Designing a minibinder for a Mogibacterium hydrolase

The target is an alpha/beta fold hydrolase from Mogibacterium.

Target sequence: MEKILSSVYEKDDIYLKYYEICSDNPPLVLIHAQGVDSESFFKVMPKLAKKYHVYAVDCYGHGGSLHDASKYNVVDIGNAVIDFIKNEIEKPVSLLGHSSGGLIAAYVASHSDLCLNLILEDSPFFSSQGKRRKSTFNFVDLSTICHEFLTQTETSDFVLYYF

Starting binder sequence: MYEVRLLDERGRVRERRRFESLFDAFRYVPENFEDLQRRGIREVEIFEEDERGRLRLVAIIRIPPEGENPALIVRAVIRVRN

Predicted complex (target, then binder):
């Protein structure tokens, strides 16, 4: 059995706890659902490692990553993941987001050239602008991001947009 | 070419639509959310069509009934190009 290694990516004001199973395979980055952390992937990571160099990252406010409530949003978490992929992995990846983690994954795919494949597993992509959700995951911010994203994809076969 | 299928709560295909790009196919759903919801559409399936007309499912979007959380629930595997 390959071991799940744990590490921290720290640069400037970024602090991301992550886990990996190393291999010579292409990289796959997993982003967990709100309310859990990367341990939610531990049971499936060995199977994925047969085909991928697997990474699982803890979102801000979860697990071992940064605990600064001002940064519990798609943009700050997404930018941290972009920086992590750019500087730690140093090549394009496949991204998988489970549930609310898919919004982070879609952000990364939309705001960088670092995503080859985007895998969404039951991700919620729409919220009423008139309703607030009581969670670390702010759907109001997602609605705003959707307005910004929709105009940026003219050169891609696909960019999943929030809205 | 992409084929979008609109399914009711019993899984019957009520309408098919075609789009040249996946982005346009995805945009259709939120842009028509209220209409689809009122018509009783509960699921949208998006297929990629190759040059020979073969279809591959690339996305499933669940539409909540009126009165439920208005989040579109997406399952998809999407090739992204730079």
């Amino acid at each position: 059995m390959e071991k799940i290694l744990s590490s921290v990516y720290e640069k400037d004001d970024i602090y991301l706890k992550y886990y990996e199973i190393c291999s010579d395979n292409p990289p796959l980055v997993l982003i967990h659902a709100q309310g859990v952390d990367s341990e939610s992937f531990f049971k499936v990571m060995p199977k994925l490692a047969k085909k991928y160099h697997v990474y699982a990252v803890d979102c801000y406010g979860h697990g071992g990553s940064l605990h600064d409530a001002s940064k519990y949003n798609v943009v700050d978490i997404g930018n941290a993941v972009i920086d992590f992929i750019k500087n730690e992995i140093e090549k394009p990846v496949s991204l998988l987001g489970h549930s609310s983690g898919g919004l982070i994954a879609a952000y990364v795919a939309s705001h960088s050239d670092l995503c080859l494949n985007l895998i969404l597993e039951d991700s919620p992509f729409f919220s009423s602008q008139g309703k607030r959700r009581k969670s670390t995951f702010n759907f109001v911010d997602l609605s705003t991001i959707c307005h910004e994203f929709l105009t940026q994809t003219e050169t891609s076969d696909f960019v999943l947009y929030y809205f | 070419m992409y084929e979008v299928r609109l399914l009711d709560e019993r899984g019957r295909v009520r309408e098919r639509r075609r789009f040249e790009s996946l982005f346009d196919a995805f945009r259709y759903v939120p842009e028509n959310f209220e209409d689809l919801q009122r018509r009783g559409i509960r699921e949208v399936e998006i297929f990629e069509e190759d040059e020979r007309g073969r279809l591959r499912l690339v996305a499933i979007i669940r539409i909540p009934p009126e009165g439920e959380n208005p989040a579109l629930i997406v399952r998809a595997v999407i090739r992204v190009r730079n």

Every structure and binding outcome described here is a computational prediction, not a measurement.

What happens when the starting binder takes p.Ile73Val, p.Val74Leu, p.Ala76Glu and p.Val80Ile? The mutant ranks far lower, so the start remains the incumbent, the best design so far. The binder's fifth strand normally pairs with the target's backbone: Val74 hydrogen-bonds to target Asp122 and Ser123, Ala76 to Leu120, and Val80, just past the strand, to Leu116. The mutant has no reliable pose. Putting a charge beside the target's Leu120 may hurt, but these mutations cannot be judged separately.

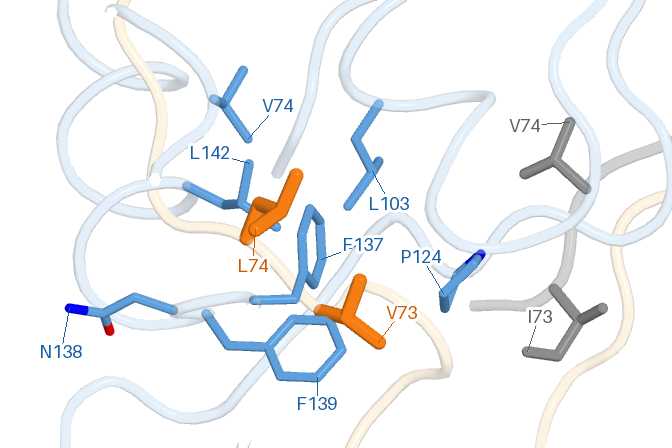
Mutations p.Val74Leu and p.Ile73Val, overlaid on the earlier pose near target Pro124, Phe139 and Leu142, with old side chains gray, new ones orange and target residues blue. The close-ups each come from a single predicted structure, whose polar contacts are dashed; the description keeps to bonds found in a majority of the models.

How does the start respond to p.Pro30Ala and p.Leu72Met? This mutant is expected to be a stronger binder and becomes the incumbent. Pro30, in the binder's first helix, had no lasting contact, whereas Ala30 hydrogen-bonds through its backbone to target Ser127. Met72 keeps leucine's backbone bond to target Phe125 and also rests against Ser127. The pose shifts. Replacing proline frees a backbone NH and may relax the helix, though either mutation could explain the gain.

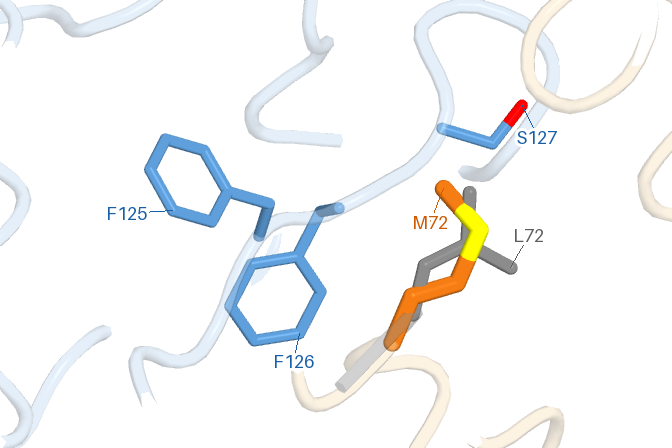
The p.Leu72Met site beside target Phe125, Phe126 and Ser127.

What about adding p.Phe23Gly, p.Glu34Arg, p.Pro70Asp and p.Ala71Glu? The mutant ranks higher, and all four are carried forward. In the helix, Glu34 only grazed the target, but Arg34 packs against target Gln129 and hydrogen-bonds to its backbone. In the loop before the fifth strand, Asp70 trades proline's contact with target Phe126 for Gly130 and Lys131, bonding to the lysine's backbone. Glu71 keeps alanine's contacts with target Pro124 and Phe126, and Gly23 hardly engages. Polar side chains plausibly suit this polar target loop.

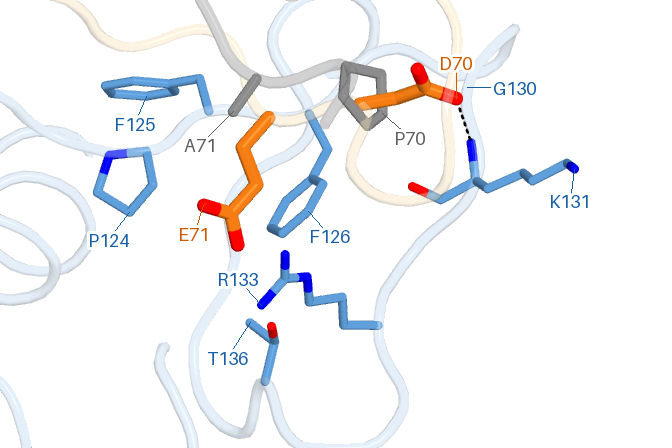
Mutations p.Pro70Asp and p.Ala71Glu near target Pro124, Phe126, Gly130 and Lys131.

Where do p.Gly23Arg and p.Met72Thr take the new incumbent? They lead to a much lower rank and are dropped. Gly23 only skimmed target Cys146 and Asp157, while Met72 lay against target Phe126, Ser127 and Leu142. No dependable pose remains. Threonine may be too short and polar for a site that accepts leucine and methionine, or arginine may fit poorly in the helix.

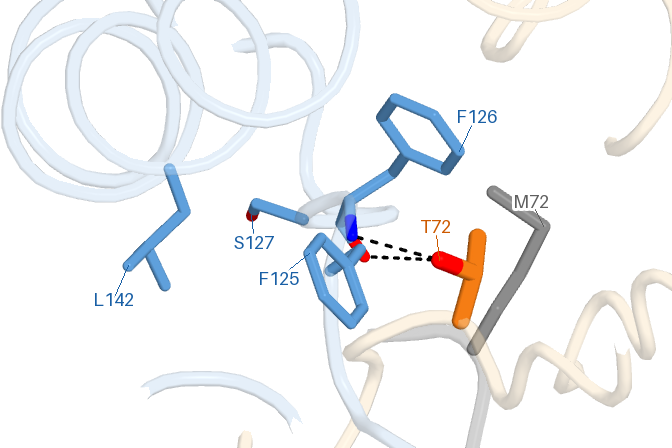
The p.Met72Thr site among target Phe125, Phe126, Ser127 and Leu142.

How do p.Phe33His, p.Glu48Ala and p.Arg79Pro fare? The mutant is expected to be a much stronger binder and takes over as incumbent. Arg79, at the end of the fifth strand, merely brushed target Leu116 and Asn117. Pro79 packs against target His147, Glu148 and Phe149, and makes a backbone bond with His147. His33 hydrogen-bonds to target Ser127, something phenylalanine's ring could not do, while Ala48 makes only a faint contact.

The pose also moves, bringing binder Leu22 onto target Cys146 and binder Phe26 and Arg27 onto Ser143, while Ala30 gives up its bond to Ser127. This seating of the helix may matter as much as any single side chain.

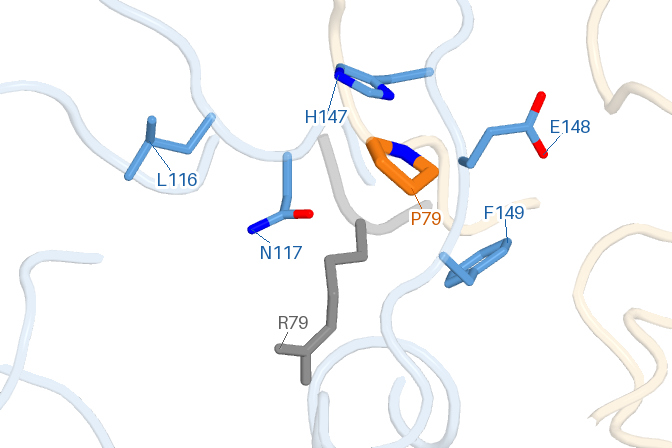
Mutation p.Arg79Pro near target His147, Glu148 and Phe149, with the old binder overlaid on the new pose.

What follows from p.Glu20Asp and p.Val74Tyr? The rank falls sharply, and the incumbent stays. Asp20 loses a marginal contact with target Glu148. Val74 sat among target Leu120, Phe125, Phe139 and Leu142. Tyr74 keeps the backbone bonds but loses Phe139, as do binder Val29 and Ala30. The larger ring may wedge the binder's helix away from this hydrophobic patch.

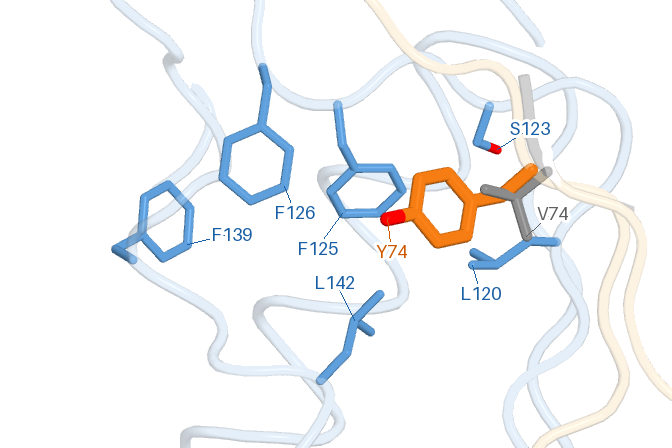
The p.Val74Tyr site among target Leu120, Phe125, Phe139 and Leu142.

And p.Ile61Phe with p.Asn82Val? This pair also ranks far below the incumbent. Phe61, in the fourth strand, still meets target Phe139, but the terminal Val82 loses asparagine's contact with target Asp113. The binder shifts, and its Ala30 and Val74 leave target Val140 and Leu120, respectively. New salt bridges, from binder Arg62 to target Asp122 and binder Glu68 to target Lys131, apparently do not repay the lost packing.

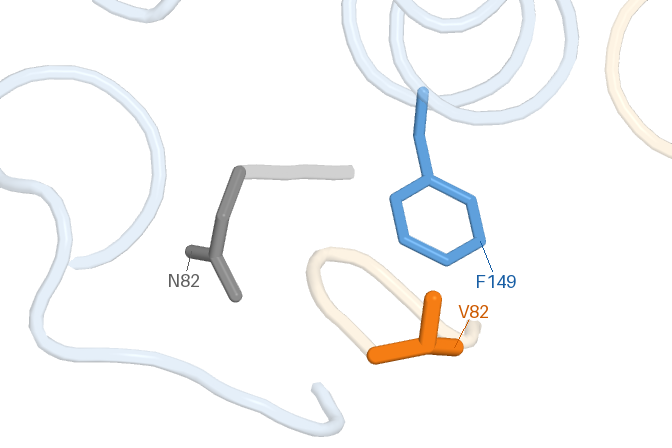
Mutation p.Asn82Val near target Phe149, with the old binder overlaid on the new pose.

What do p.Leu22Asn, p.Arg56Lys and p.Val80Met bring? The result is expected to be a far weaker binder and is set aside. Polar Asn22 abandons target Cys146, and Lys56 lacks arginine's hydrogen bond to target Ser156. Met80 reaches target Ile145 and Phe149 but loses Leu118, while neighboring binder Pro79 loses its bond to His147. A longer side chain at 80 may disturb the end of the strand.

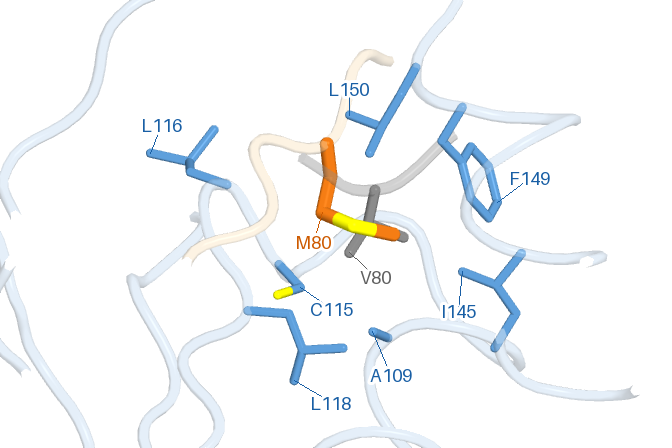
The p.Val80Met site near target Leu116, Leu118, Ile145 and Phe149.

What if the helix takes p.Phe26Met and p.Arg34Gln? The mutant ranks much lower. Met26 keeps target Leu142 and Ser143 but swaps Cys146 for Phe139. Gln34 no longer bonds to the backbone of target Gln129, and binder Arg27 leaves Ser143. The flat aromatic ring and the long arginine may each help hold the helix in place.

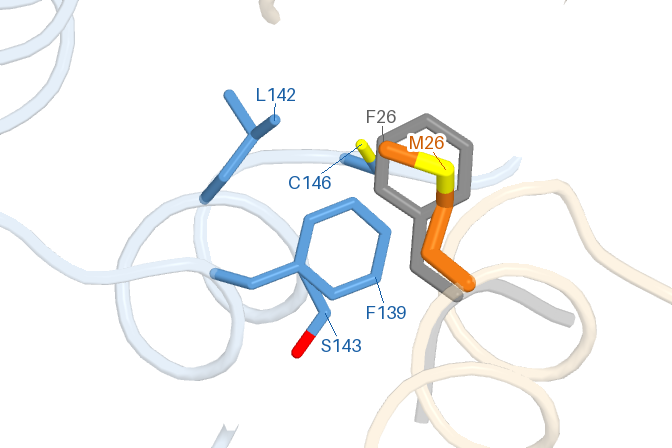
The p.Phe26Met site beside target Phe139, Leu142, Ser143 and Cys146.

How does the helix handle p.Leu22Gly and p.Arg34Met? The incumbent again ranks far higher. Glycine has no side chain to lay on target Cys146, and Met34 rests on target Ser128 without arginine's hydrogen bond. In the shifted pose, binder Asp70 gains a hydrogen bond to target Ser127 while His33 loses its own. Both ends of the helix seem to have lost their grip.

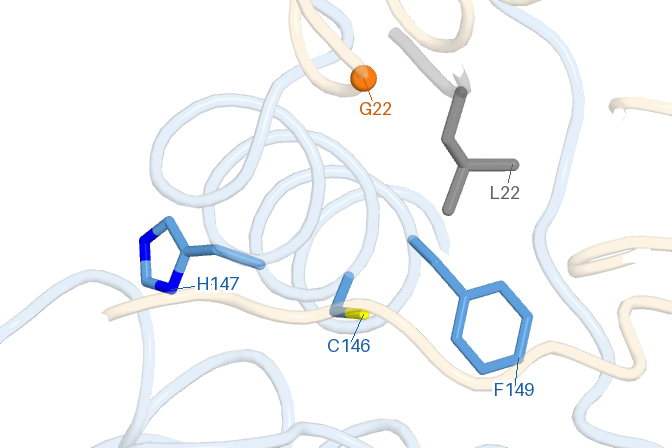
The p.Leu22Gly site near target Cys146, His147 and Phe149.

What comes of p.Ser21Pro, p.Leu57Ala and p.Val80Glu? A much weaker binder is predicted. Positions 21 and 57 touch the target only lightly before and after. Val80, however, nestled among target Ala109, Cys115, Leu116, Asn117 and Leu118, and Glu80 retains only Leu116. A carboxylate is probably unwelcome in that largely nonpolar spot. The binder's helix also slides from target Leu142, Ser143 and Cys146 toward Phe125.

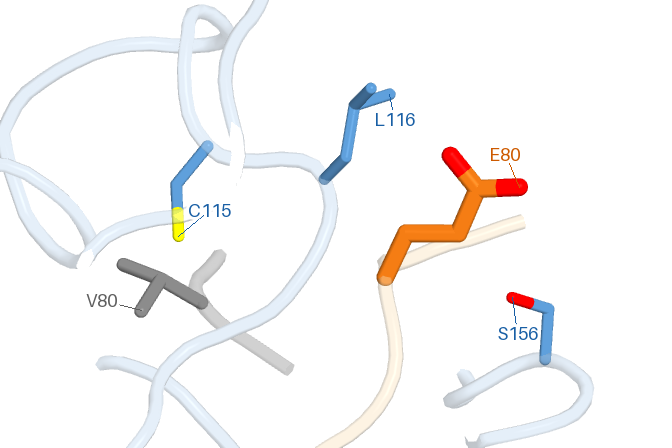
Mutation p.Val80Glu near target Cys115 and Leu116, with the old binder overlaid on the new pose.

Where does combining p.Arg34Lys, p.Arg75Tyr, p.Ala76Ser and p.Pro79Glu lead? It ranks far lower, with no trustworthy pose. Tyrosine cannot reproduce the salt bridge from Arg75 to target Asp122, and glutamate replaces the proline ring that lay against target His147, Glu148 and Phe149. Either could be costly, as could the other two mutations.

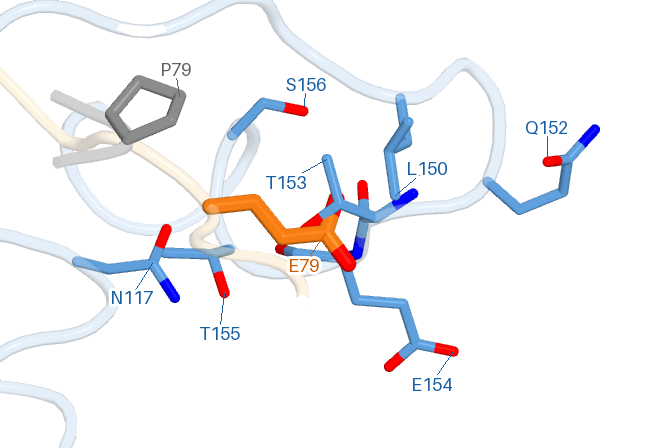
Mutation p.Pro79Glu, overlaid on the earlier pose near target Asn117, Leu150 and Thr155.

How about p.Tyr2Leu and p.Ala76Asp? The mutant is expected to be a far weaker binder and cannot be placed with confidence. Tyr2, in the first strand, hydrogen-bonded to target Glu148 and the backbone of Phe149, and leucine has no hydroxyl for such bonds. Asp76 puts a charge where the binder pairs with target Leu120. Glutamate, serine and aspartate at 76 all accompany large drops, suggesting a preference for something small and nonpolar, although none appears alone.

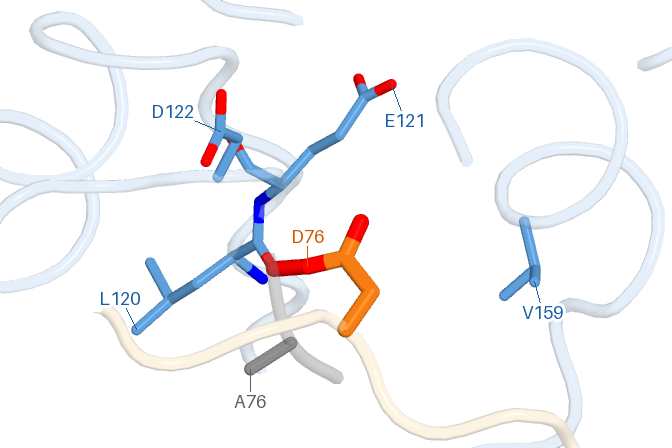
The p.Ala76Asp site near target Leu120, Glu121, Asp122 and Val159.

What is the effect of p.Arg34Lys, p.Ile73Ser, p.Val74Thr and p.Ile78Pro? The rank drops steeply, and no convincing pose emerges. Ile78 paired its backbone with target Leu118, and proline lacks the NH that strand pairing typically uses. Serine and threonine also put hydroxyls where Ile73 met target Pro124 and Val74 met the hydrophobic patch. With leucine, tyrosine and threonine all appearing in losing mutants, position 74 may need both valine's size and its nonpolar character.

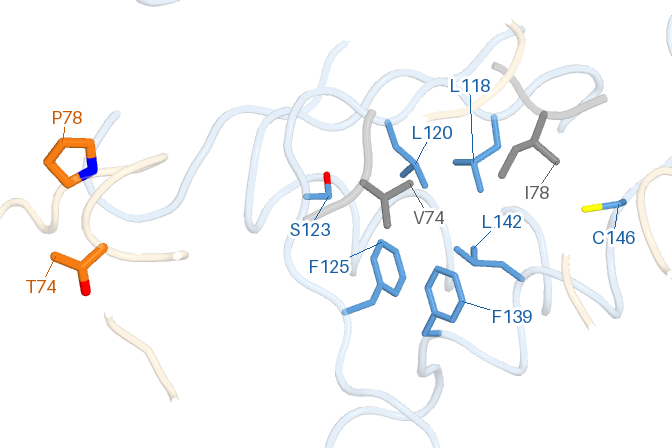
Mutations p.Val74Thr and p.Ile78Pro, overlaid on the earlier pose near target Leu118, Leu120, Phe125 and Cys146.

What do p.Ile61Leu and p.Asp70Asn do? They yield a mutant that ranks far lower. Leu61 loses isoleucine's contact with target Phe139, and Asn70 loses aspartate's backbone bond to target Ser127. The binder moves, taking its Leu22 off target Cys146 and its Phe26 off Leu142 and Ser143. The contacts do not explain why such conservative swaps move so much.

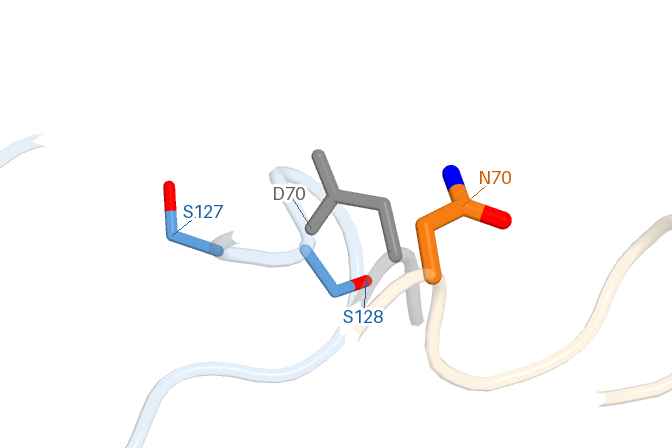
Mutation p.Asp70Asn near target Ser127 and Ser128, with the old binder overlaid on the new pose.

What happens with p.Arg27Glu, p.Arg34Lys and p.Arg81Met? The mutant is expected to be a much weaker binder. As the pose shifts, Glu27 leaves target Ser143, Lys34 makes no steady contact, and Met81 loses arginine's bonds to the backbones of target Ile145 and Cys146. Lysine keeps the charge at 34, which hints that arginine's reach and hydrogen bonding matter there, though the accompanying mutations prevent a clean test.

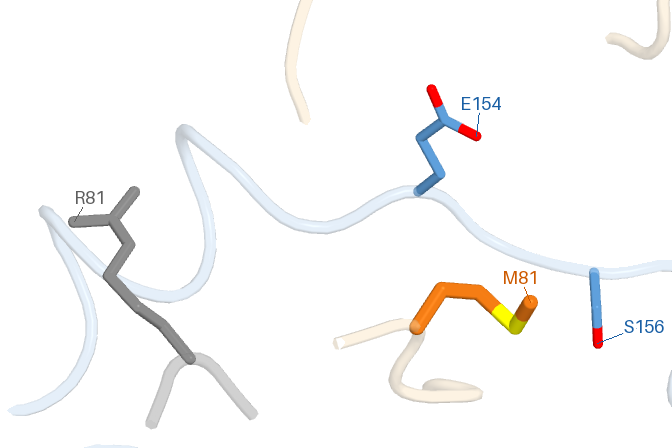
Mutation p.Arg81Met near target Glu154 and Ser156, with the old binder overlaid on the new pose.

How do p.Tyr2Phe, p.Leu22Phe, p.Arg27His and p.Arg81Pro compare? They rank far below the incumbent. Lacking the hydroxyl, Phe2 loses its hold on target Glu148 and Phe149. Phe22 moves from target Cys146 to Leu150, and Pro81 loses the bonds to target Ile145 and Cys146. His27 gains a hydrogen bond to target Ser143, seemingly too little to compensate in the shifted pose.

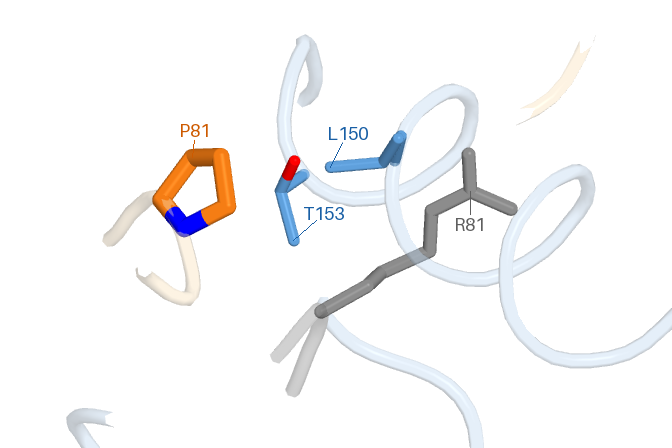
Mutation p.Arg81Pro near target Leu150 and Thr153, with the old binder overlaid on the new pose.

The best design overall carries p.Phe23Gly, p.Pro30Ala, p.Phe33His, p.Glu34Arg, p.Glu48Ala, p.Pro70Asp, p.Ala71Glu, p.Leu72Met and p.Arg79Pro. It ranks far above the start, and its interface is predicted with confidence.

Final binder sequence: MYEVRLLDERGRVRERRRFESLGDAFRYVAENHRDLQRRGIREVEIFAEDERGRLRLVAIIRIPPEGENDEMIVRAVIPVRN

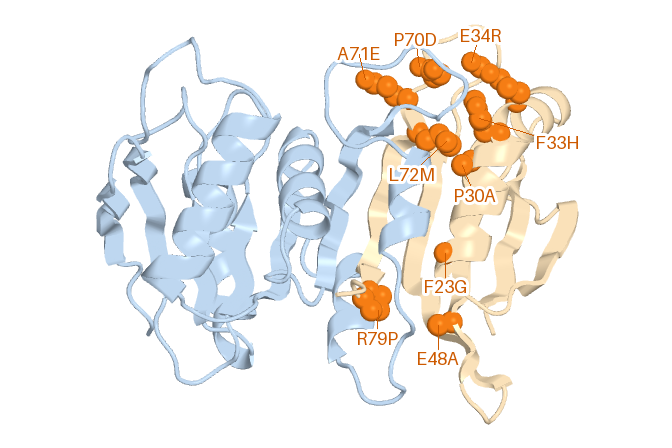
The final complex, with the target pale blue, the binder pale orange and side chains that differ from the start as orange spheres.

The predictions favor a binder that pairs its backbone along the target from Leu116 to Ser127. That stretch appears to want methionine at 72, compact nonpolar side chains at Val74, Ala76, Ile78 and Val80, and Arg75 facing target Asp122. Pro79 and Arg81 hold the target from Ile145 to Phe149, helped by Tyr2. Alongside, nonpolar Leu22, Phe26, Val29, Ala30 and Ile61 cover the target helix from Phe139 to Cys146, while polar His33, Arg34 and Asp70 hydrogen-bond to target Ser127 and Gln129.

The same predictions argue against bulk or polarity at 74 and 80, polar residues at 76, proline within the paired strand at 78, and stripping hydrogen-bonding groups from positions 2, 34 and 81. Because the mutations always come in groups, each of these single-position preferences is an inference.